The target is a cupin domain protein from Jiangella.

Target sequence: MRIQRRGEQAITAPQVHDGPGELTIDRYFPGVSRLPVSVHVWEFPPGAGEGPHTHDEDDSLAELYLVVRGSVRVTSGDETAELHEGDALYAAPGEEHGVLNHTDRPATLVLVWGPPAVTAPGSPTR

Starting nanobody sequence: QVQLVESGGGLVQAEGSLRLSCLVSGDSFGLVAMGWYRQAPGKQREFVARIFLYVNAKYADSVRGRFTISKDNSKKTLYLQMGSLQPEDTAVYYCRLLDVYTYWGQGTQVTVSS

Folding the sequences together gives this model.
């Protein structure tokens, strides 16, 4: 059994994708986990955010953001939505996305990311 | 501070082999998403291969079956094993690390002669 305490692998990350403010990003079991995804916890102070961006299509990376405390505003192209505790954003590979804590309270999100599973061409239908 | 340093380039004859290395120093970020890109003279930089975590590798079609990406987290090193090299593989090869930010190395020259 391996235990990681909150904050042990945290970094301070200013201007993530040219976003406002400074995030705290706690990386869970970096260099240890054998899961096919990476897991982070992102702390968004009031007014802080991750700027709208896309990942390189050749990386083929998807991201899931789950709100566990507070609220955020998410963007994708011209679309905007507010997410509250228990709500989530899924960004498919190549989709533009951004996250902003537009509130006056801290927000906490869990980020899970990695390449999505692919169905091999000509796979059996059964 | 994260820095990426490529090595292992050089001059090799067609059908030959090379192994590139990329040493990561500073905060390693667990070496989550790493890859190789290349840029030939007068061309745009193009994707070669990437590895996510330990096993999820993806290759450009032009190198599939000839190149193998791997990494050794204990040595903080990414590798590109290049086999069956052709003159078209001549380029500067760049290492890339993606986590919260994207980091690039300075590149290493690979030259494949006829």
């Amino acid at each position: 059994m391996r235990i990681q305490r909150r904050g042990e692998q945290a970094i301070t990350a200013p201007q993530v994708h040219d976003g406002p403010g400074e995030l705290t990003i706690d990386r869970y079991f970096p260099g240890v986990s054998r899961l096919p995804v990476s897991v982070h916890v992102w702390e968004f102070p009031p007014g802080a955010g991750e700027g709208p961006h896309t990942h390189d299509e050749d990386d083929s990376l998807a991201e899931l953001y789950l709100v566990v405390r507070g609220s955020v505003r998410v963007t994708s192209g011209d679309e905007t939505a507010e997410l509250h505790e228990g709500d989530a954003l899924y960004a498919a590979p190549g989709e533009e996305h951004g996250v902003l804590n537009h509130t006056d309270r801290p927000a906490t999100l869990v980020l899970v990311w990695g390449p999505p599973a692919v169905t091999a061409p000509g796979s059996p239908t059964r | 501070q994260v820095q990426l340093v490529e090595s292992g380039g050089g001059l090799v004859q067609a059908e030959g082999s090379l192994r590139l290395s990329c040493l990561v120093s500073g905060d390693s970020f667990g070496l989550v998403a790493m890859g190789w890109y290349r840029q030939a003279p007068g061309k745009q930089r193009e994707f070669v291969a990437r590895i996510f975590l330990y096993v999820n590798a993806k290759y450009a079609d032009s190198v599939r079956g000839r190149f193998t990406i791997s990494k050794d987290n204990s040595k903080k090193t990414l590798y590109l094993q290049m086999g069956s090299l052709q003159p078209e593989d001549t380029a500067v090869y760049y290492c890339r690390l993606l986590d919260v930010y994207t980091y690039w190395g300075q590149g290493t020259q690979v030259t494949v002669s006829s």

All structures and binding effects described here are computed predictions rather than measurements.

## Variant 1

F29W/R50F/F52K/Y101F is far inferior to the starting design by the score. In the starting binder, Phe52 lies against the target's Val37, Leu61, Trp113, Gly114 and Pro115, while the binder's Arg50 hydrogen-bonds to the backbone of target Asp59. A charged lysine plausibly suits that nonpolar patch poorly, but the variant cannot be placed reliably on the target, and no edit can be blamed alone. The starting design remains the incumbent.

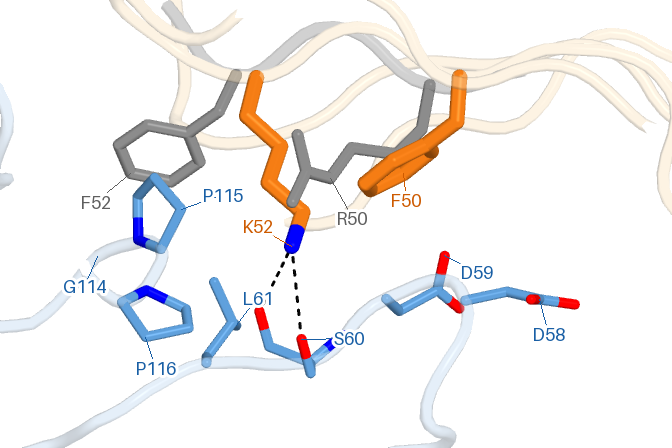
F52K and R50F, with old side chains gray, new ones orange, and target residues including Asp59, Leu61 and Pro115 blue. The close-ups each come from a single predicted structure, whose polar contacts are dashed; the text counts only contacts that most of the models share.

## Variant 2

A33I/L98Y/D99E is predicted to strengthen binding. All three binder positions previously made little or no contact. Now Ile33 rests on target Asp59 and Leu61, Tyr98 meets target Leu61 and hydrogen-bonds to His55, and Glu99 lies against target Arg27 and Trp113 while hydrogen-bonding to His40. The longer side chains probably close gaps, though their separate contributions are unknown. This variant becomes the incumbent.

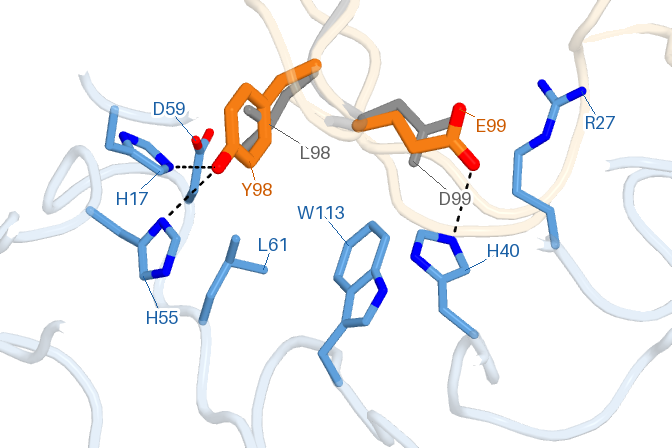
L98Y and D99E beside target Arg27, His40, His55, Leu61 and Trp113.

## Variant 3

L31P/R50Y/R96K/Y98H is expected to hurt and is dropped. The binder's Tyr50 lacks arginine's hydrogen bonds to the backbone of target Asp58 and Asp59, and binder His98 loses the bond to target His55. These losses may outweigh the new contacts of binder Pro31 with target Pro30 and Ser38. Lysine at binder position 96 preserves the salt bridge to target Asp59.

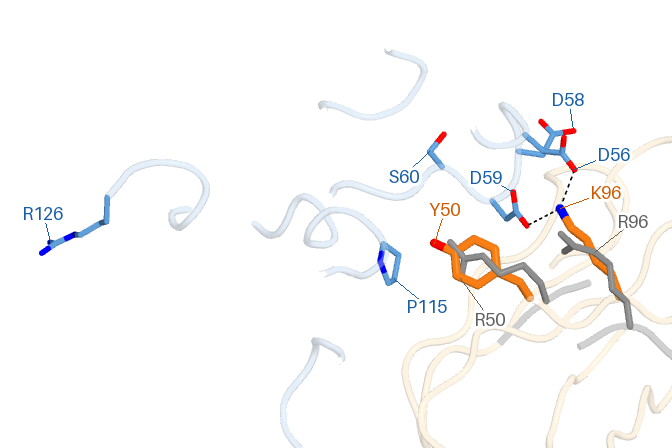
R50Y and R96K near target Asp56, Asp58, Asp59 and Pro115.

## Variant 4

With I33Y/F52I/K58N/Y98Q, the design is inferior to the incumbent by the score. Binder Ile52 keeps target Pro115 but gives up Val37, Trp113 and Gly114. Binder Gln98 still hydrogen-bonds to target His55, yet lacks the ring's packing against His55 and Leu61. The binder's Tyr33 and Asn58 lose touch with target Asp59 and Asp58, respectively. Thinner packing overall is a likely cause.

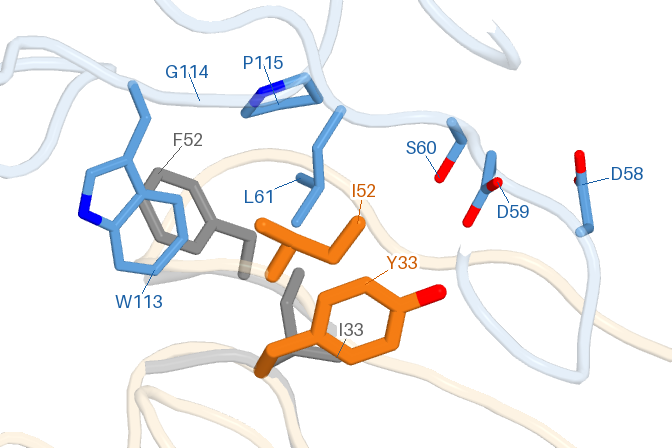
F52I and I33Y with target Asp59, Leu61, Trp113 and Pro115.

## Variant 5

R96N/Y101T is predicted to weaken binding greatly. The binder's neutral Asn96 cannot replace the salt bridge to target Asp59. Its small Thr101 loses both tyrosine's contact with target Ala13 and the hydrogen bond to the backbone of target Pro14. Unedited binder Tyr98 also loses its bond to target His55. Removing two anchors together may unsettle the whole CDR3 loop.

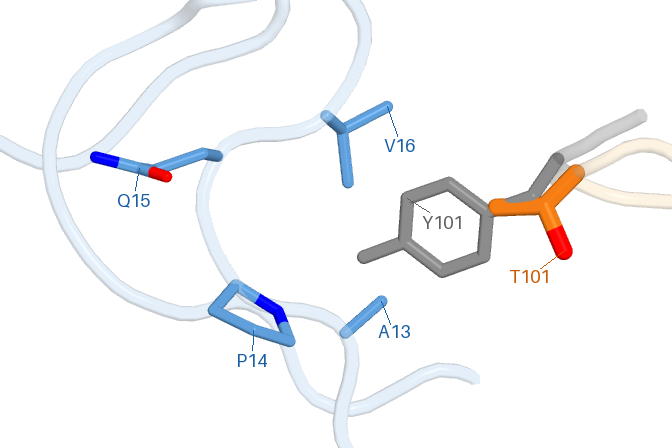
Y101T alongside target Ala13, Pro14, Gln15 and Val16.

## Variant 6

The pair S28D/K58E is expected to hurt. Binder position 28 only grazes target Arg27 with either side chain. Binder Lys58, however, rests against target Asp58, and Glu58 finds no stable partner. The binder's Phe47 also leaves that aspartate. Repulsion between the new glutamate and the target's acidic Asp56 to Asp59 stretch is a reasonable inference.

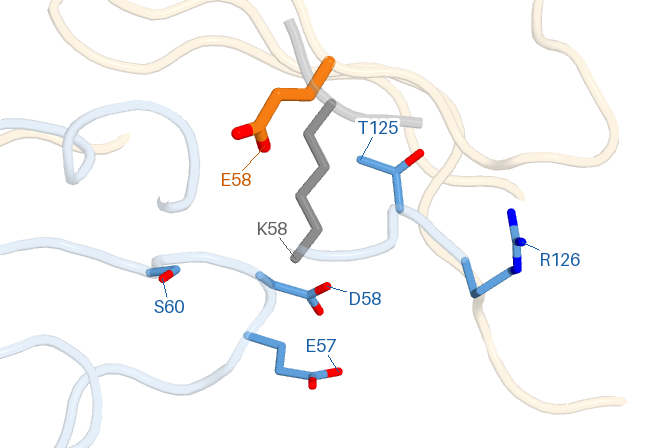
K58E near target Glu57, Asp58 and Ser60.

## Variant 7

By the score, L31I/V32P/R50K/Y54K is inferior to the incumbent. Binder Lys50 keeps a positive charge but loses the backbone hydrogen bonds to target Asp58 and Asp59, suggesting that arginine's branched array of donors matters. Binder Lys54 loses tyrosine's contact with target Arg34, perhaps through charge repulsion. Binder Pro32 gains packing against target Ser38 and Trp113, without rescuing the set.

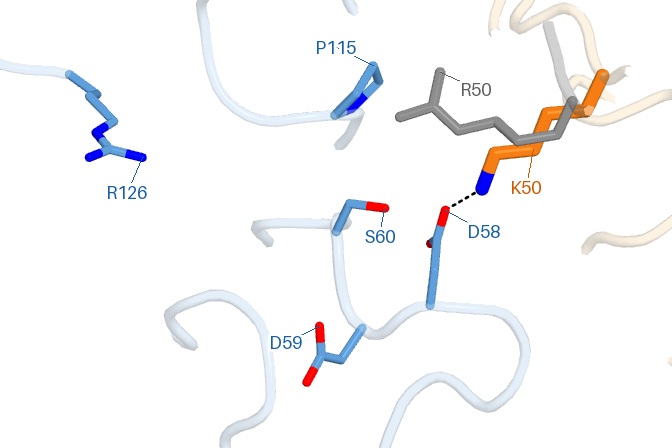
R50K with target Asp58, Asp59 and Ser60.

## Variant 8

F52L/Y54R is predicted to weaken binding. Binder Leu52 retains target Gly114 and Pro115 and picks up Leu61, but no longer reaches Val37 or Trp113. Binder Arg54 trades contact with target Arg34 for hydrogen bonds to the backbone of target Gly31 and Ser33. The missing aromatic surface at 52, the positive charge at 54, or both could be responsible.

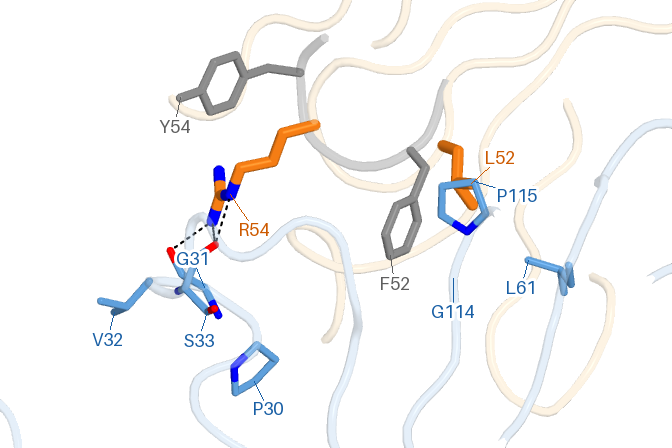
F52L and Y54R among target Gly31, Ser33, Leu61 and Pro115.

## Variant 9

Together, L31S/F52L/R96N are expected to hurt. Binder Leu52 again misses target Val37 and Trp113, this time settling against Ser60 and Pro115. Binder Asn96 again forfeits the salt bridge to target Asp59, and binder Ser31 only skims the surface. The recurring losses suggest that both the ring at 52 and the charge at 96 are useful, although neither is tested alone.

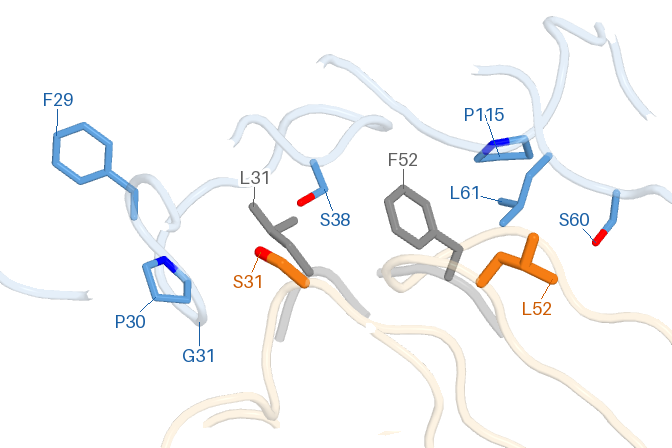
F52L and L31S with target Pro30, Ser38, Ser60 and Pro115.

## Variant 10

D27I/N56R/R96I is far inferior by the score. Binder Ile96 offers nothing to the carboxylate of target Asp59, and binder Arg56 gives up asparagine's contact with target Pro115, merely brushing Val118. Binder Ile27 hardly engages. The binder's Arg50 and Tyr98 also lose hydrogen bonds to target Asp59 and His55, so the damage appears to spread through the neighbouring polar network.

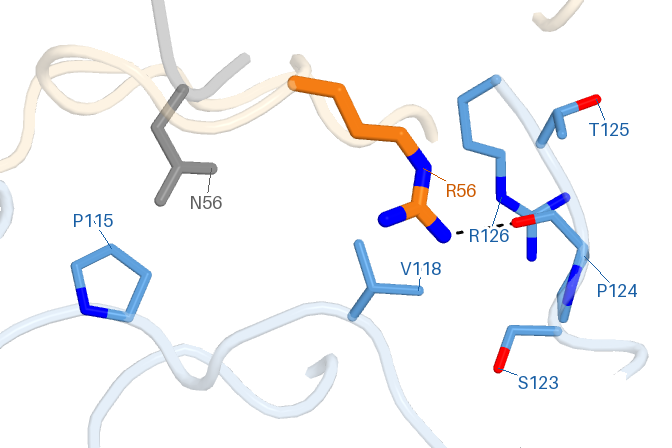
N56R near target Pro115 and Val118.

## Variant 11

L53F/Y54F/Y101R is predicted to weaken binding. Binder Phe53 spreads from target Pro36 onto Val37, Ser38 and Trp113 to Pro115, but binder Phe52 loses target Val37 and binder Ile33 loses target Leu61. The adjacent rings may be competing for one patch. Binder Phe54 still meets target Arg34, while binder Arg101 keeps the backbone bond to target Pro14 but leaves Ala13. Added contact at one position need not improve the whole.

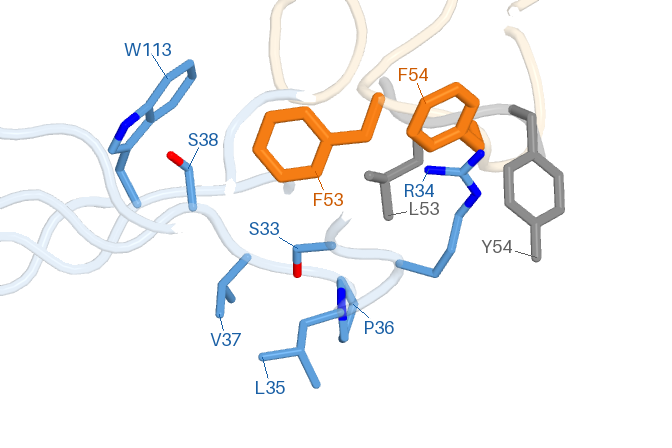
L53F and Y54F beside target Arg34, Pro36, Val37 and Trp113.

## Variant 12

D27W/R50Y/N56T is expected to hurt. Binder Trp27 gains a contact with target Ile11. However, tyrosine at binder position 50 once more fails to reproduce the backbone bonds to target Asp58 and Asp59, and binder Thr56 loses target Pro115. The new contact seems too little to repay those losses.

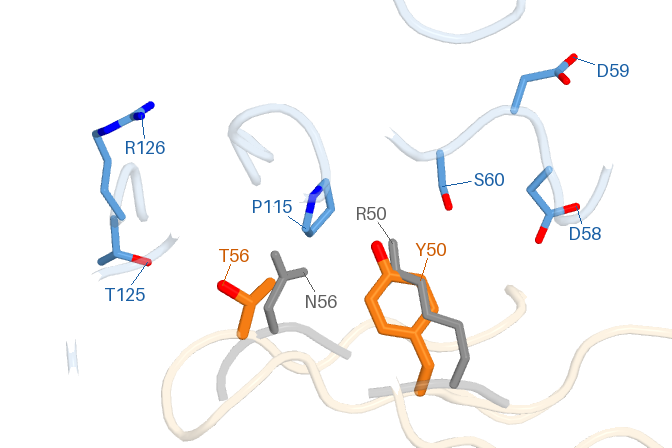
R50Y and N56T with target Asp58, Asp59, Ser60 and Pro115.

## Variant 13

Y98W/E99Y leaves the design inferior by the score. Binder Trp98 holds no stable contact. Binder Tyr99 takes over target His55 and Leu61 and hydrogen-bonds to Glu63, abandoning glutamate's target partners Arg27 and His40. The salt bridge from binder Arg96 to target Asp59 also disappears. One side chain now works where two did, which may explain the decline.

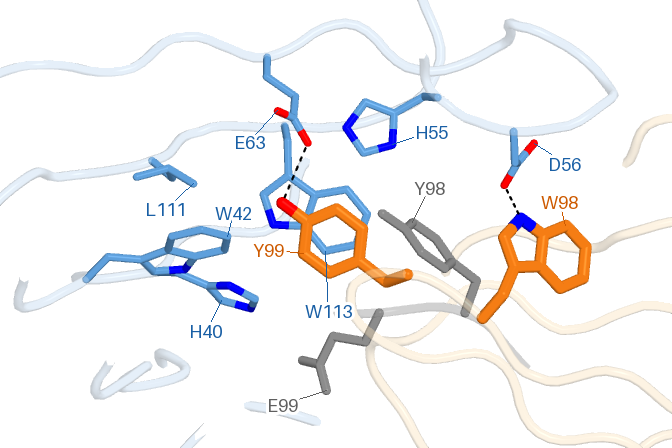
E99Y and Y98W among target His40, His55, Glu63 and Trp113.

## Variant 14

I33V/A57I is superior by the score and becomes the incumbent. The smaller binder Val33 keeps target Leu61 and exchanges Asp59 for Trp113, which binder Tyr98 now touches too. Binder position 57 has no lasting target contact as either alanine or isoleucine. A better local fit or an effect on CDR2 shape is possible, but the contacts do not settle the cause.

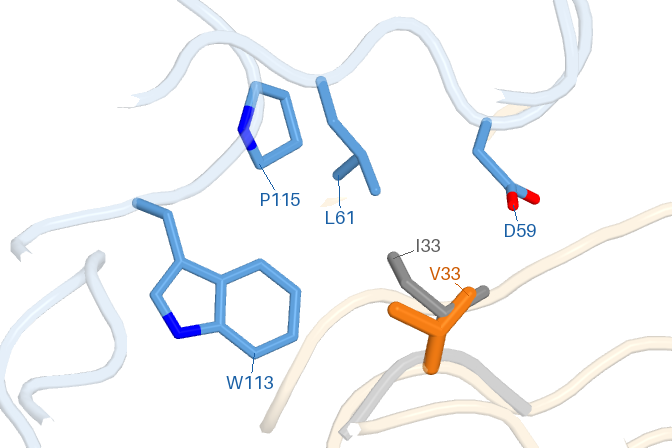
I33V with target Asp59, Leu61, Trp113 and Pro115.

## Variant 15

D27Q/F29I/L53G/Y54E is expected to help, and all four edits pass into the incumbent. Binder Glu54 gives up a backbone hydrogen bond to target Gly31 but stays against Arg34 and adds a salt bridge to it. The other edits shed interactions: a salt bridge from binder Asp27 to target Arg27, and packing of binder Phe29 and Leu53 against target Pro30 and Val37. Meanwhile, binder Ser28 gains a bond to the backbone of target Pro30, and binder Leu31 meets target Ser38.

Charge pairing at 54 is an attractive explanation, consistent with the poorer lysine and arginine variants, but no variant isolates it.

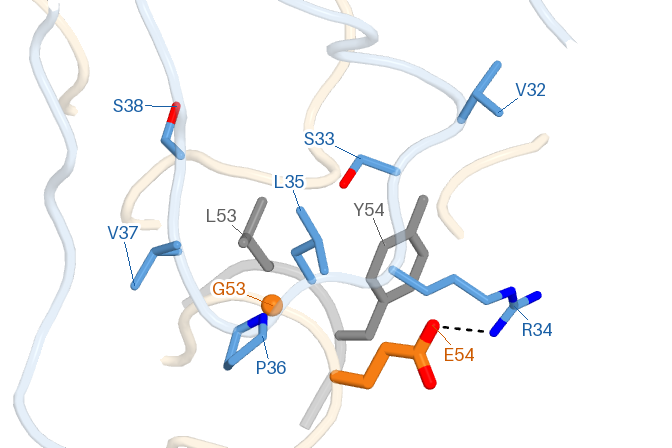
Y54E and L53G near target Arg34, Pro36 and Val37.

## Variant 16

L31Q/N56W/Y101W is predicted to weaken binding sharply. In the incumbent, binder Asn56 hydrogen-bonds to the backbone of target Pro115 and Pro116, and binder Tyr101 to that of target Pro14. Both tryptophans still touch the target but lose these bonds. Binder Gln31 adds hydrogen bonds to target Ser33, Leu35 and Ser38, apparently without compensating. Bulk seems a poor substitute for a well-placed polar group.

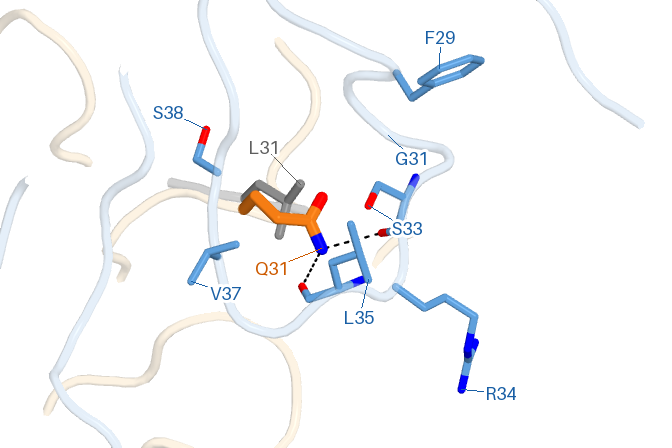
L31Q beside target Ser33, Leu35, Val37 and Ser38.

## The best design and its lessons

Variant 15 is the best overall and is far superior to the start by the score. It carries D27Q/F29I/A33V/L53G/Y54E/A57I/L98Y/D99E.

Final sequence: QVQLVESGGGLVQAEGSLRLSCLVSGQSIGLVVMGWYRQAPGKQREFVARIFGEVNIKYADSVRGRFTISKDNSKKTLYLQMGSLQPEDTAVYYCRLYEVYTYWGQGTQVTVSS

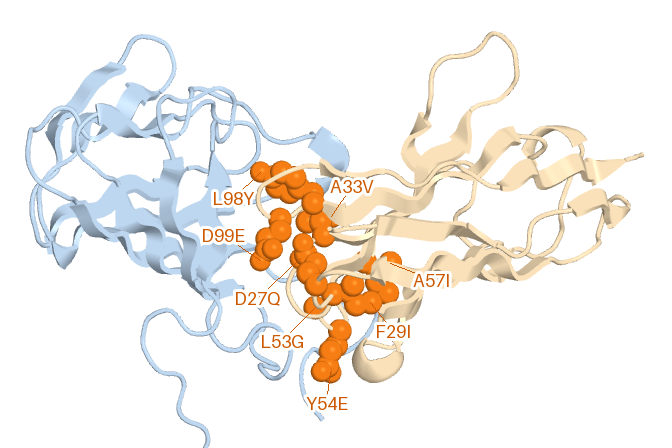
The whole final complex, with the target pale blue, the binder pale orange and side chains that differ from the start as orange spheres.

Because edits always come in groups, preferences at single positions are inferences. The predictions favor positive binder residues facing the target's acidic stretch: Arg96 pairs with target Asp56 and Asp59, Lys58 pairs with target Asp58, and Arg50 bonds to the backbone there. They favor negative residues opposite the target's arginines, with binder Glu54 at Arg34 and binder Glu99 at Arg27 and His40.

For the target's nonpolar surface around Val37, Leu61, Trp113 and Pro115, they favor the binder's aromatic Phe52 and compact, branched Val33. Binder Val100 covers target Val16 and Ile25, though it is never varied. Elsewhere the preferred side chains both pack and hydrogen-bond: binder Tyr98 at target His17 and His55, binder Tyr101 at target Ala13 and Pro14, and binder Asn56 at target Pro115 and Pro116.

On the binder, the predictions argue against replacing Arg50, neutralizing 96, removing the ring at 52, or placing an acid at 58 or a base at 54. They also disfavor tryptophan at 56, 98 or 101, where the larger ring comes at the cost of hydrogen bonds.